Biochemist: The target is an ACB domain-containing protein from a eukaryote: MPKTFEEAAAAIKDWNPTNQPSNDDKLTIYALYKQATVGDNNTPRPGMFDLTGKAKHDAWTAKKGLSQEDAKAAYVAEVERQMSVYQ

The starting binder is an antibody Fv, numbered sequentially along each chain: VH: EVQLVESGGGLVQPGRSLKLSCLASGSTFSNFNVKWIRQAPGKGLEWVASINHDGSEIYYADTVKGRFTISRDNARNTLYLQMTSLRSEDTALYYCAAVDAASIFDQEEFWGPGTVVTVSS VL: EIVLTQSPTTMAASPGEKVTLNCLASSSVNYLTWYQQKSGASPKLWIYGAKAHASGVPNRFSGSGSGTSYSLAISSMEAEDVATYYCLHDGPDSHQTFGAGTKLELK

Predicted structure:
């Protein structure tokens, strides 16, 4: 069970559950990781043909104002939640 | 299986007009975001224009803005490019390309074979 | 507006060699797309989201990079990999910007 942000990120890298996470849950993990490592999203929004990039961008933007410290804690909690839900 | 087929290309004089069509089959065209991409002989790819699935968002490259109009008829599964005031630098193979707007994580992109436009005196 | 600079312009590789193609963005982007175009054919979506494989892309291809610097690598060149590769950014005005392409040939 990961206890630090770095442990949680490493755990996600090798995580391959048989029951794959929903699109929303994939986006939540991504958004919290970006908010934790970079902070607020100040990048341009991708266009209508980069569907993955647009969804990821919008999920990260929705985390605006969450401190990097709080985003790290939320990331750890979300990794724990998803690993308990998805086998 | 999704197929895109362009038509309407040809040889025209500078200053004239052409209308290109792209007919889609094999899926629901009204779900697609669609674009025109062109490639001059021996050159790279250049974006021309885009239109989203319901026509509410339309964008043009600066090089064609004011001269070209992208449109779609979802009932006929057809994308259009109305080209006016054609110039020699518009000479290219014109592709239509599409993505299913609902496919976020398993992106597929469909391309037609293109239609040739030659603008020459 | 984003300018994408691809290098090298042309490259030759022998079968089995590692190949790396570069795409430099004029300012930071989050996601980059790669296309493969074989002579006489339409472009194919190859890599999206900087590193995700489109359908049918062999495992020997890998995309990497972040910010302004992106790469497409082939771990072991094969004859079927002969093509021109384009990077693309689909930006906030829904303007698409292509790099000029890297032509990959057999040596």
């Amino acid at each position: 069970m990961p206890k630090t942000f770095e442990e949680a990120a490493a755990a996600i890298k090798d995580w391959n559950p048989t029951n794959q996470p929903s699109n929303d849950d994939k986006l939540t993990i991504y958004a919290l990781y970006k908010q934790a490592t970079v902070g607020d999203n100040n990048t341009p929004r991708p266009g209508m043909f980069d569907l993955t990039g647009k969804a990821k961008h919008d999920a990260w933007t929705a985390k605006k104002g969450l401190s990097q410290e709080d985003a790290k804690a939320a990331y750890v909690a979300e990794v724990e939640r998803q690993m308990s839900v998805y086998q | 299986e999704v197929q895109l087929v362009e038509s309407g290309g040809g040889l025209v004089q500078p200053g004239r007009s052409l209308k290109l069509s792209c007919l889609a089959s094999g899926s629901t065209f009204s779900n697609f975001n669609v674009k025109w991409i062109r490639q001059a002989p021996g050159k790279g790819l250049e974006w021309v224009a885009s239109i989203n699935h319901d026509g509410s968002e339309i964008y043009y490259a600066d090089t064609v803005k004011g001269r070209f109009t992208i449109s779609r008829d979802n009932a006929r599964n057809t994308l259009y490019l109305q080209m006016t005031s054609l110039r020699s630098e518009d000479t290219a193979l014109y592709y239509c390309a599409a993505v299913d707007a609902a496919s976020i994580f398993d992106q597929e992109e469909f391309w037609g074979p293109g239609t040739v436009v030659t603008v020459s005196s | 507006e984003i300018v994408l600079t691809q290098s090298p312009t042309t490259m030759a590789a022998s079968p089995g060699e590692k190949v790396t193609l570069n795409c430099l963005a004029s300012s930071s982007v989050n996601y980059l797309t790669w296309y493969q175009q074989k002579s006489g054919a339409s472009p194919k979506l190859w890599i999206y989201g900087a590193k995700a494989h489109a359908s049918g892309v062999p495992n020997r291809f890998s995309g990497s990079g972040s910010g302004t610097s992106y790469s497409l690598a082939i771990s072991s060149m094969e004859a079927e990999d002969v093509a021109t590769y384009y990077c693309l950014h689909d930006g906030p005005d829904s303007h698409q910007t292509f790099g000029a392409g890297t032509k990959l040939e057999l040596k």

How does it sit?

Structural biologist: It gathers around the target's loop at Gly47 to Asp50 and the helix that follows, with CDR-H3 also reaching a second helix at Asn23, Lys26 and Leu27. All the structures and binding outcomes here are computed, not measured.

Biochemist: The first step takes heavy-chain Asn33 to Trp and light-chain Ser94 to Asn. Asn33 lies against target Met48 and Phe49, hydrogen-bonding to the Met48 backbone; Ser94 grazes that loop. Is the variant predicted to bind worse?

Structural biologist: Yes, worse, and no reliable pose emerges. Tryptophan may crowd the loop, but either mutation could be responsible.

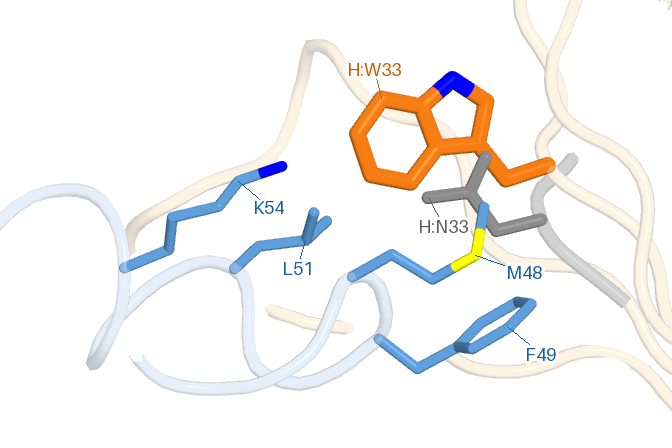
Heavy-chain Asn33 to Trp, with the old side chain gray, the new one orange, and target residues including Met48 and Phe49 blue. Throughout, dashed lines are the polar contacts of just the one model drawn; the description keeps to bonds found in a majority of the models.

Biochemist: What's the verdict on heavy-chain Asn33 to Asp with Ile104 to Leu? Ile104 contacts target Leu51 and Ala55, and its backbone hydrogen-bonds to Thr52.

Structural biologist: Unfavorable: weaker binding is predicted, again with an uncertain pose. A charge beside the target's greasy Met48 and Phe49 could be costly, as could leucine's different branching.

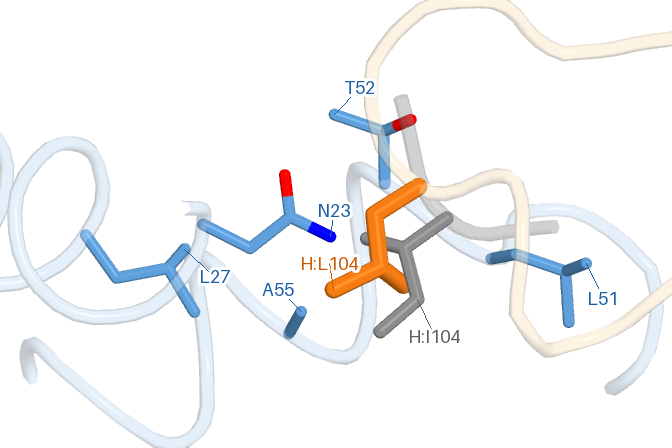
Heavy-chain Ile104 to Leu near target Leu51, Thr52 and Ala55.

Biochemist: Heavy-chain Gln107 touches target Leu51 and hydrogen-bonds to the Leu51 and Thr52 backbone; light-chain Tyr31 meets target Asp50, Gly53 and Lys56. Does Gln107 to Ile with Tyr31 to Lys weaken the modelled interaction?

Structural biologist: No, it's essentially unaffected. Ile107 keeps only the Leu51 packing, and Lys31 forms a salt bridge with Asp50, perhaps offsetting the lost contacts. The starting design remains the baseline.

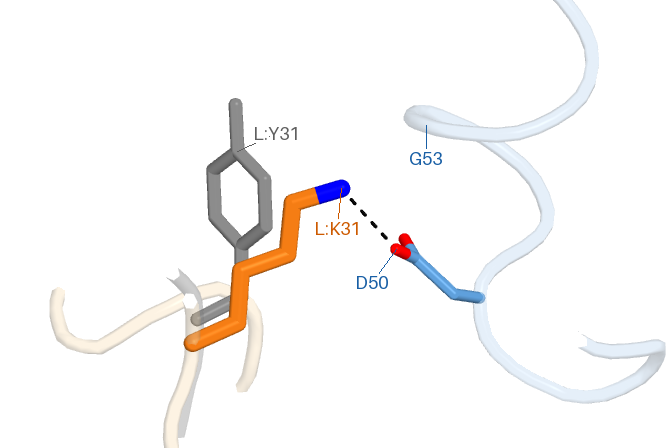
Light-chain Tyr31 to Lys near target Asp50 and Gly53, with the old binder laid onto the new pose.

Biochemist: Take heavy-chain Asn33 to His and Val34 to Ala, where Asn33 meets target Met48 and Phe49 and Val34 only brushes Phe49. Is worse binding expected?

Structural biologist: No, better, so this becomes the baseline. His33 rests against both target residues without the hydrogen bond, and Ala34 stays peripheral. A compact ring may suit that surface better than bulky tryptophan or charged aspartate, though Ala34 could contribute.

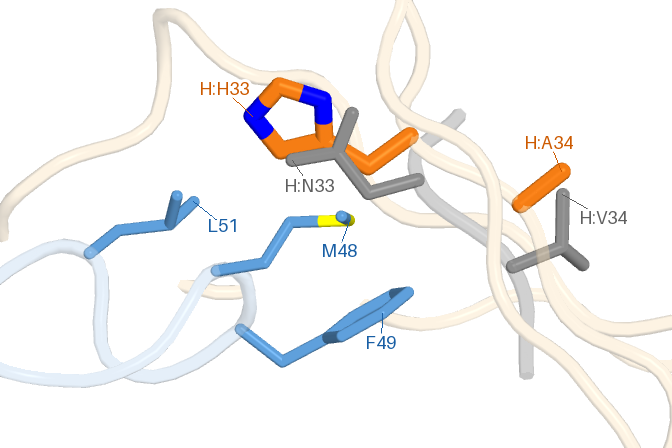
Heavy-chain Asn33 to His and Val34 to Ala near target Met48, Phe49 and Leu51.

Biochemist: What's the verdict on heavy-chain Gln107 to Ile with light-chain Asp90 to Glu? Gln107 now hydrogen-bonds to target Phe49, Leu51 and Thr52. Asp90 touches target Gly47 and Phe49 and bonds to the Phe49 and Asp50 backbone.

Structural biologist: Favorable: stronger binding is predicted, and both carry forward. Glu90 adds packing and a backbone hydrogen bond at target Met48, probably through its longer reach. Ile107 gives up the hydrogen bonds but offers Leu51 a hydrophobic partner, and heavy-chain Ile104 picks up target Asn23. The credit can't be divided.

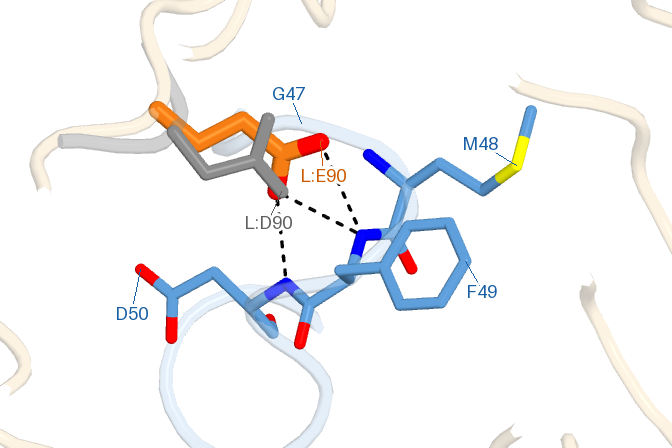
Light-chain Asp90 to Glu beside target Gly47, Met48, Phe49 and Asp50.

Biochemist: Heavy-chain Ser103 skims target Leu51, and light-chain Ser94 now hydrogen-bonds to the target's Met48 backbone. Does Ser103 to Ile with Ser94 to Ala weaken predicted binding?

Structural biologist: Yes, it does. Ile103 gains no real packing, and Ala94 lacks the hydroxyl for that hydrogen bond, a plausible cause.

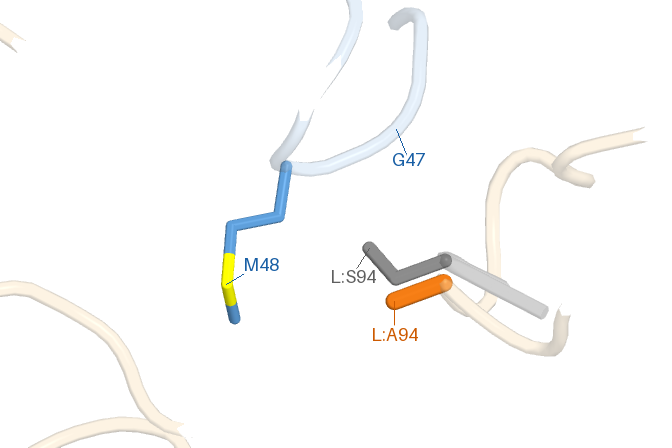
Light-chain Ser94 to Ala near target Gly47 and Met48.

Biochemist: Next come heavy-chain Lys35 to Ser and Phe105 to Leu. Lys35 lies against target Phe49, while Phe105 spans target Asn23, Lys26, Leu27 and Thr52. Is this predicted to bind worse?

Structural biologist: Yes, far worse, with no trustworthy pose. Both side chains shrink, which may leave gaps at two parts of the interface.

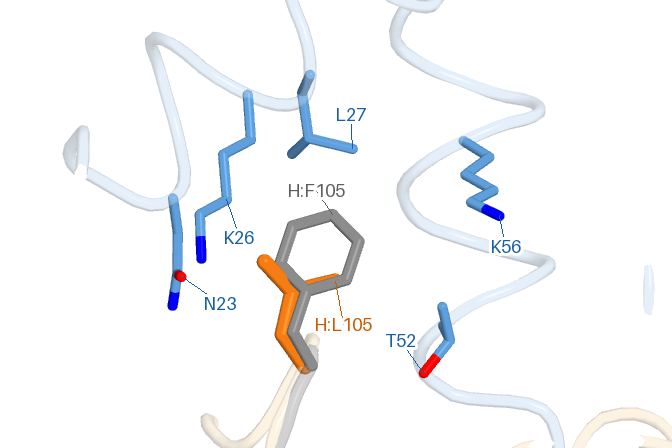
Heavy-chain Phe105 to Leu near target Asn23, Lys26, Leu27 and Thr52.

Biochemist: And the predicted verdict on heavy-chain Ser103 to Thr with light-chain Gln96 to Leu? The old residues only graze target Leu51 and Phe49, respectively.

Structural biologist: Indifferent: no real change. The replacements stay just as marginal, which probably explains it. The baseline stands.

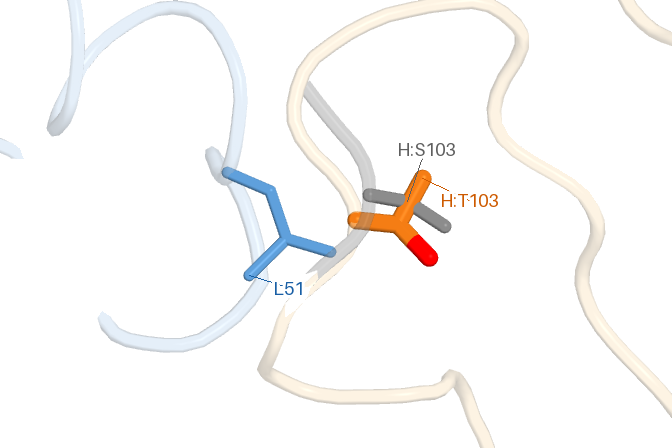
Heavy-chain Ser103 to Thr near target Leu51.

Biochemist: Does heavy-chain Ser103 to Thr weaken the modelled interaction when paired with light-chain Tyr31 to Lys? Ser103 is at the fringe of target Leu51, and Tyr31 rests on target Asp50.

Structural biologist: No, it's essentially unaffected, and neither is kept. Lys31 again makes the salt bridge, while light-chain Glu90 loses its packing on target Met48. An exposed ion pair may gain little over contact with water.

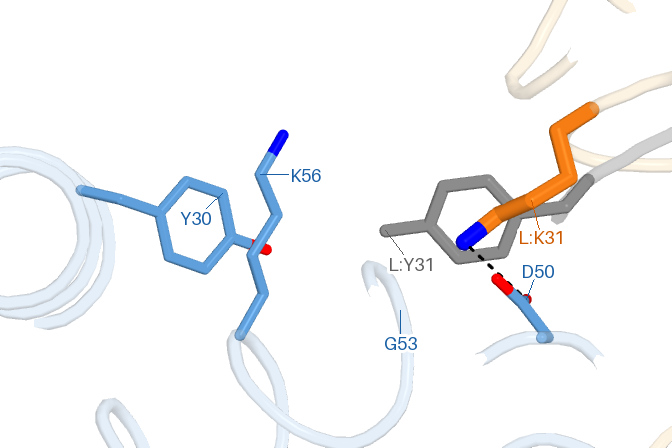
Light-chain Tyr31 to Lys near target Tyr30, Asp50, Gly53 and Lys56.

Biochemist: Consider heavy-chain Tyr59 to Lys and Asp100 to Gly. Tyr59 leans on target Met48; Asp100 hardly reaches target Leu51. Is worse binding expected?

Structural biologist: Yes, worse. Lys59 largely lets go of Met48, and heavy-chain Val99 loses Leu51, despite new contacts from heavy-chain Ser50 and Glu57. Methionine probably prefers the aromatic face, and glycine may loosen CDR-H3.

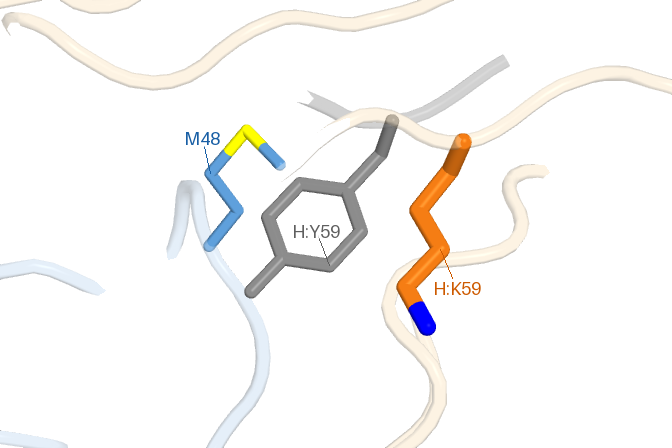
Heavy-chain Tyr59 to Lys beside target Met48.

Biochemist: What's the verdict on heavy-chain Ser50 to Pro with Phe105 to Tyr? Ser50 touches target Met48, and Phe105 bridges the target's two helices.

Structural biologist: Unfavorable: much weaker binding is expected. Both keep their partners, so their own contacts don't explain it, though several others shift, including heavy-chain Ile104 leaving target Asn23. Proline may distort its strand, or the added hydroxyl may fit poorly.

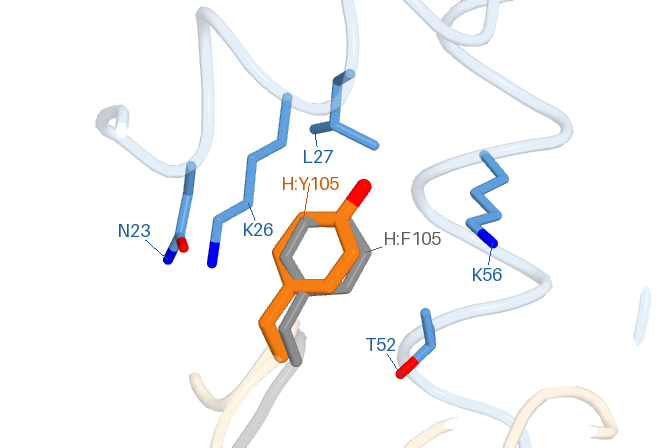
Heavy-chain Phe105 to Tyr among target Asn23, Lys26, Leu27 and Thr52.

Biochemist: Light-chain Glu90 hydrogen-bonds to the target backbone from Met48 to Asp50, and Ser94 does so at Met48. Does Glu90 to Phe with Ser94 to Asn weaken predicted binding?

Structural biologist: Yes, it weakens it. Asn94 preserves its bond, whereas Phe90 only packs against Phe49 and Asp50. Losing the carboxylate's hold on the backbone is the likelier cause.

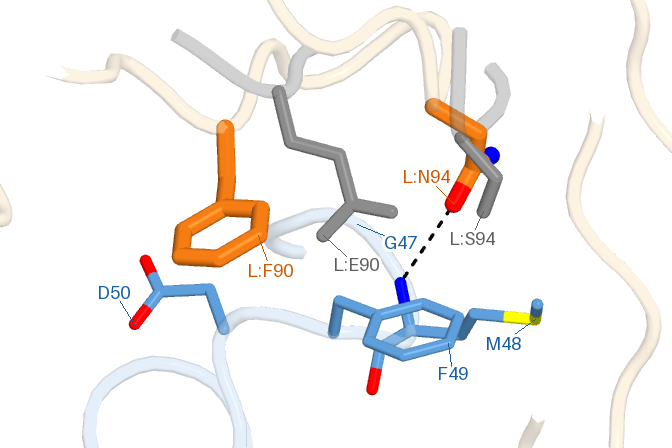
Light-chain Glu90 to Phe and Ser94 to Asn near target Gly47, Met48, Phe49 and Asp50.

Biochemist: Now heavy-chain Ile51 to Glu with Phe105 to Leu. Ile51 brushes target Met48, and Phe105 sits among target Asn23, Lys26, Leu27 and Thr52. Is the variant modelled as binding worse?

Structural biologist: Yes, far worse. Leu105 keeps Asn23 and Lys26 but loses Leu27 and Thr52, suggesting it can't fill the ring's space. Glu51 stays marginal, though its charge could disturb the antibody's own packing.

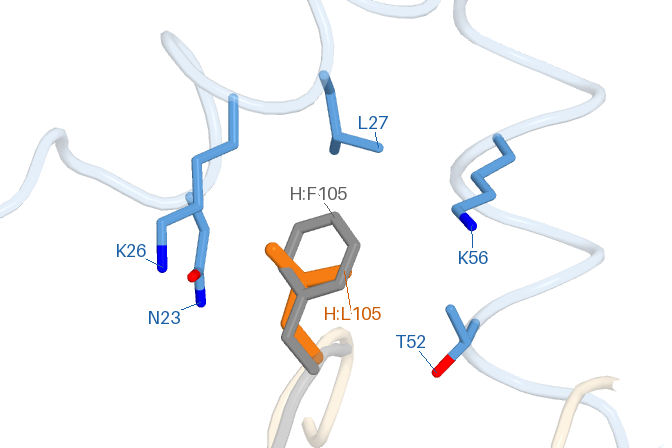
Heavy-chain Phe105 to Leu beside target Asn23, Lys26, Leu27 and Thr52.

Biochemist: What's the verdict on heavy-chain Ile104 to Arg with light-chain Ser94 to Leu? Ile104 now nestles against target Asn23, Leu27 and Ala55, and Ser94 bonds to the target's Met48 backbone.

Structural biologist: Unfavorable: far weaker binding is predicted, and the pose is unresolved. Arginine brings length and charge to a largely nonpolar spot, and leucine can't make serine's hydrogen bond; either might matter.

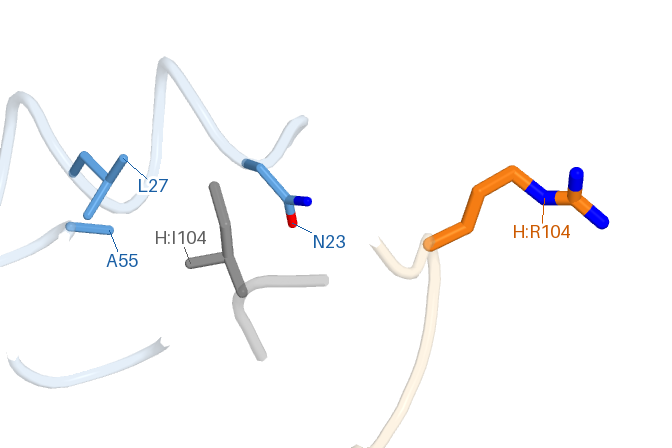
Heavy-chain Ile104 to Arg near target Asn23, Leu27 and Ala55, with the variant laid onto the earlier design's pose.

Biochemist: Does heavy-chain Ile51 to Val with Asp100 to Asn weaken the computed interaction? The originals just skim target Met48 and Leu51, respectively.

Structural biologist: No, it's about the same, so the baseline stays. Both remain at the edge, where conservative mutations seem to be tolerated.

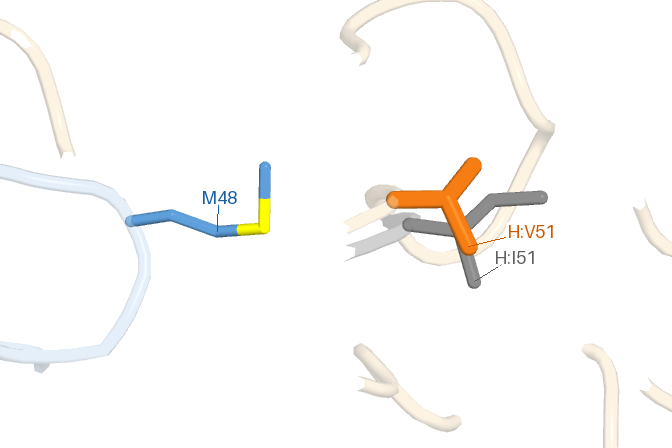
Heavy-chain Ile51 to Val near target Met48.

Biochemist: Take heavy-chain Phe105 to Met with light-chain Glu90 to Asp. Phe105 contacts both target helices, and Glu90 grips the loop backbone. Is this expected to bind worse?

Structural biologist: Yes, far worse. Met105 loses target Lys26 and Thr52, and heavy-chain Ile104 loses target Asn23 and Ala55. Asp90 keeps the backbone bonds, so I suspect the missing ring most, although this also undoes part of an earlier favorable pair.

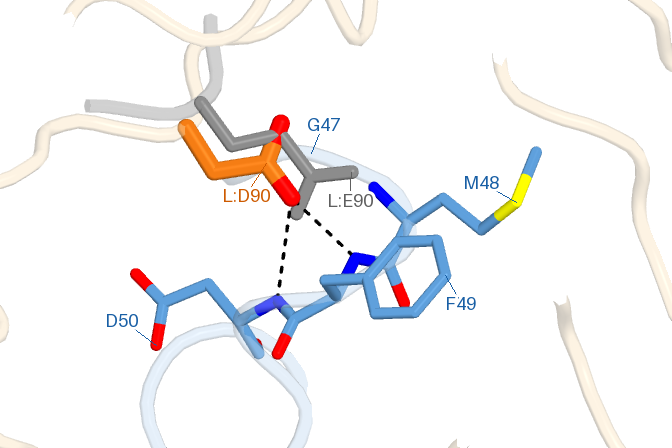
Light-chain Glu90 to Asp beside target Gly47, Met48, Phe49 and Asp50.

Biochemist: What's the verdict on heavy-chain Ala102 to Arg with light-chain Ala50 to Thr? Neither alanine touches the target consistently.

Structural biologist: Favorable: stronger binding is predicted, and both are kept. Neither new residue makes a lasting contact, and light-chain Glu90 even loses its packing on target Met48, so the contacts don't account for the gain.

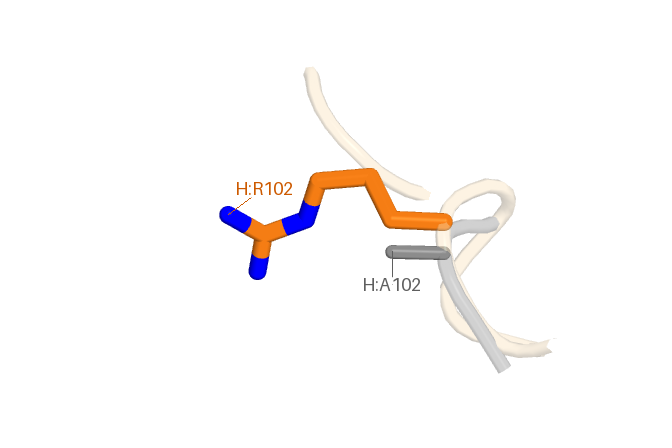
Heavy-chain Ala102 to Arg, with no target residue close enough to be drawn.

Biochemist: Which design comes out best overall?

Structural biologist: That one, with this sequence: VH: EVQLVESGGGLVQPGRSLKLSCLASGSTFSNFHAKWIRQAPGKGLEWVASINHDGSEIYYADTVKGRFTISRDNARNTLYLQMTSLRSEDTALYYCAAVDARSIFDIEEFWGPGTVVTVSS VL: EIVLTQSPTTMAASPGEKVTLNCLASSSVNYLTWYQQKSGASPKLWIYGTKAHASGVPNRFSGSGSGTSYSLAISSMEAEDVATYYCLHEGPDSHQTFGAGTKLELK

It carries heavy-chain His33, Ala34, Arg102 and Ile107, plus light-chain Thr50 and Glu90. It is predicted to bind far better than the start, with moderate confidence in the interface.

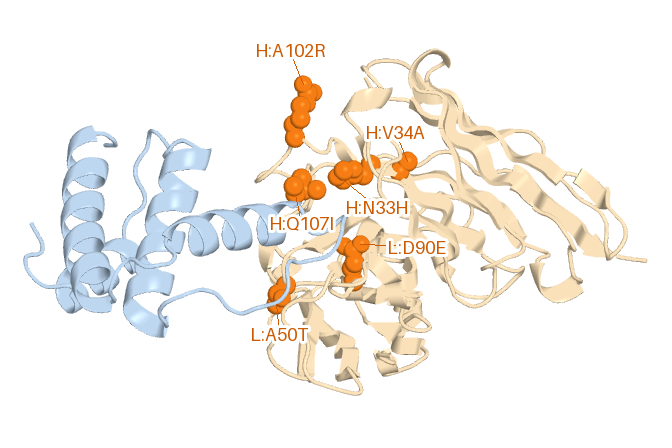
The whole final complex, with the target pale blue, the binder pale orange and the side chains that differ from the start as orange spheres.

Biochemist: So what does this target want from a binder?

Structural biologist: Mutations come in pairs here, so single-position preferences are inferences. The predictions favor enclosing target Met48 and Phe49 with a compact ring at heavy-chain 33 and an aromatic at 59, alongside Lys35, Ser50 and Asn52. The loop's backbone wants polar partners: glutamate at light-chain 90 and a small hydrogen bonder such as serine at 94. Target Leu51 suits hydrophobic neighbors, heavy-chain Val99 and Ile107, while the two helices favor heavy-chain Ile104 and Phe105. Every variant replacing that phenylalanine is predicted to bind far worse.

The predictions argue against tryptophan or aspartate at heavy-chain 33, leucine or arginine at 104, and nonpolar side chains at light-chain 90 or 94. A salt bridge to target Asp50 and conservative changes at the fringe bring no evident gain.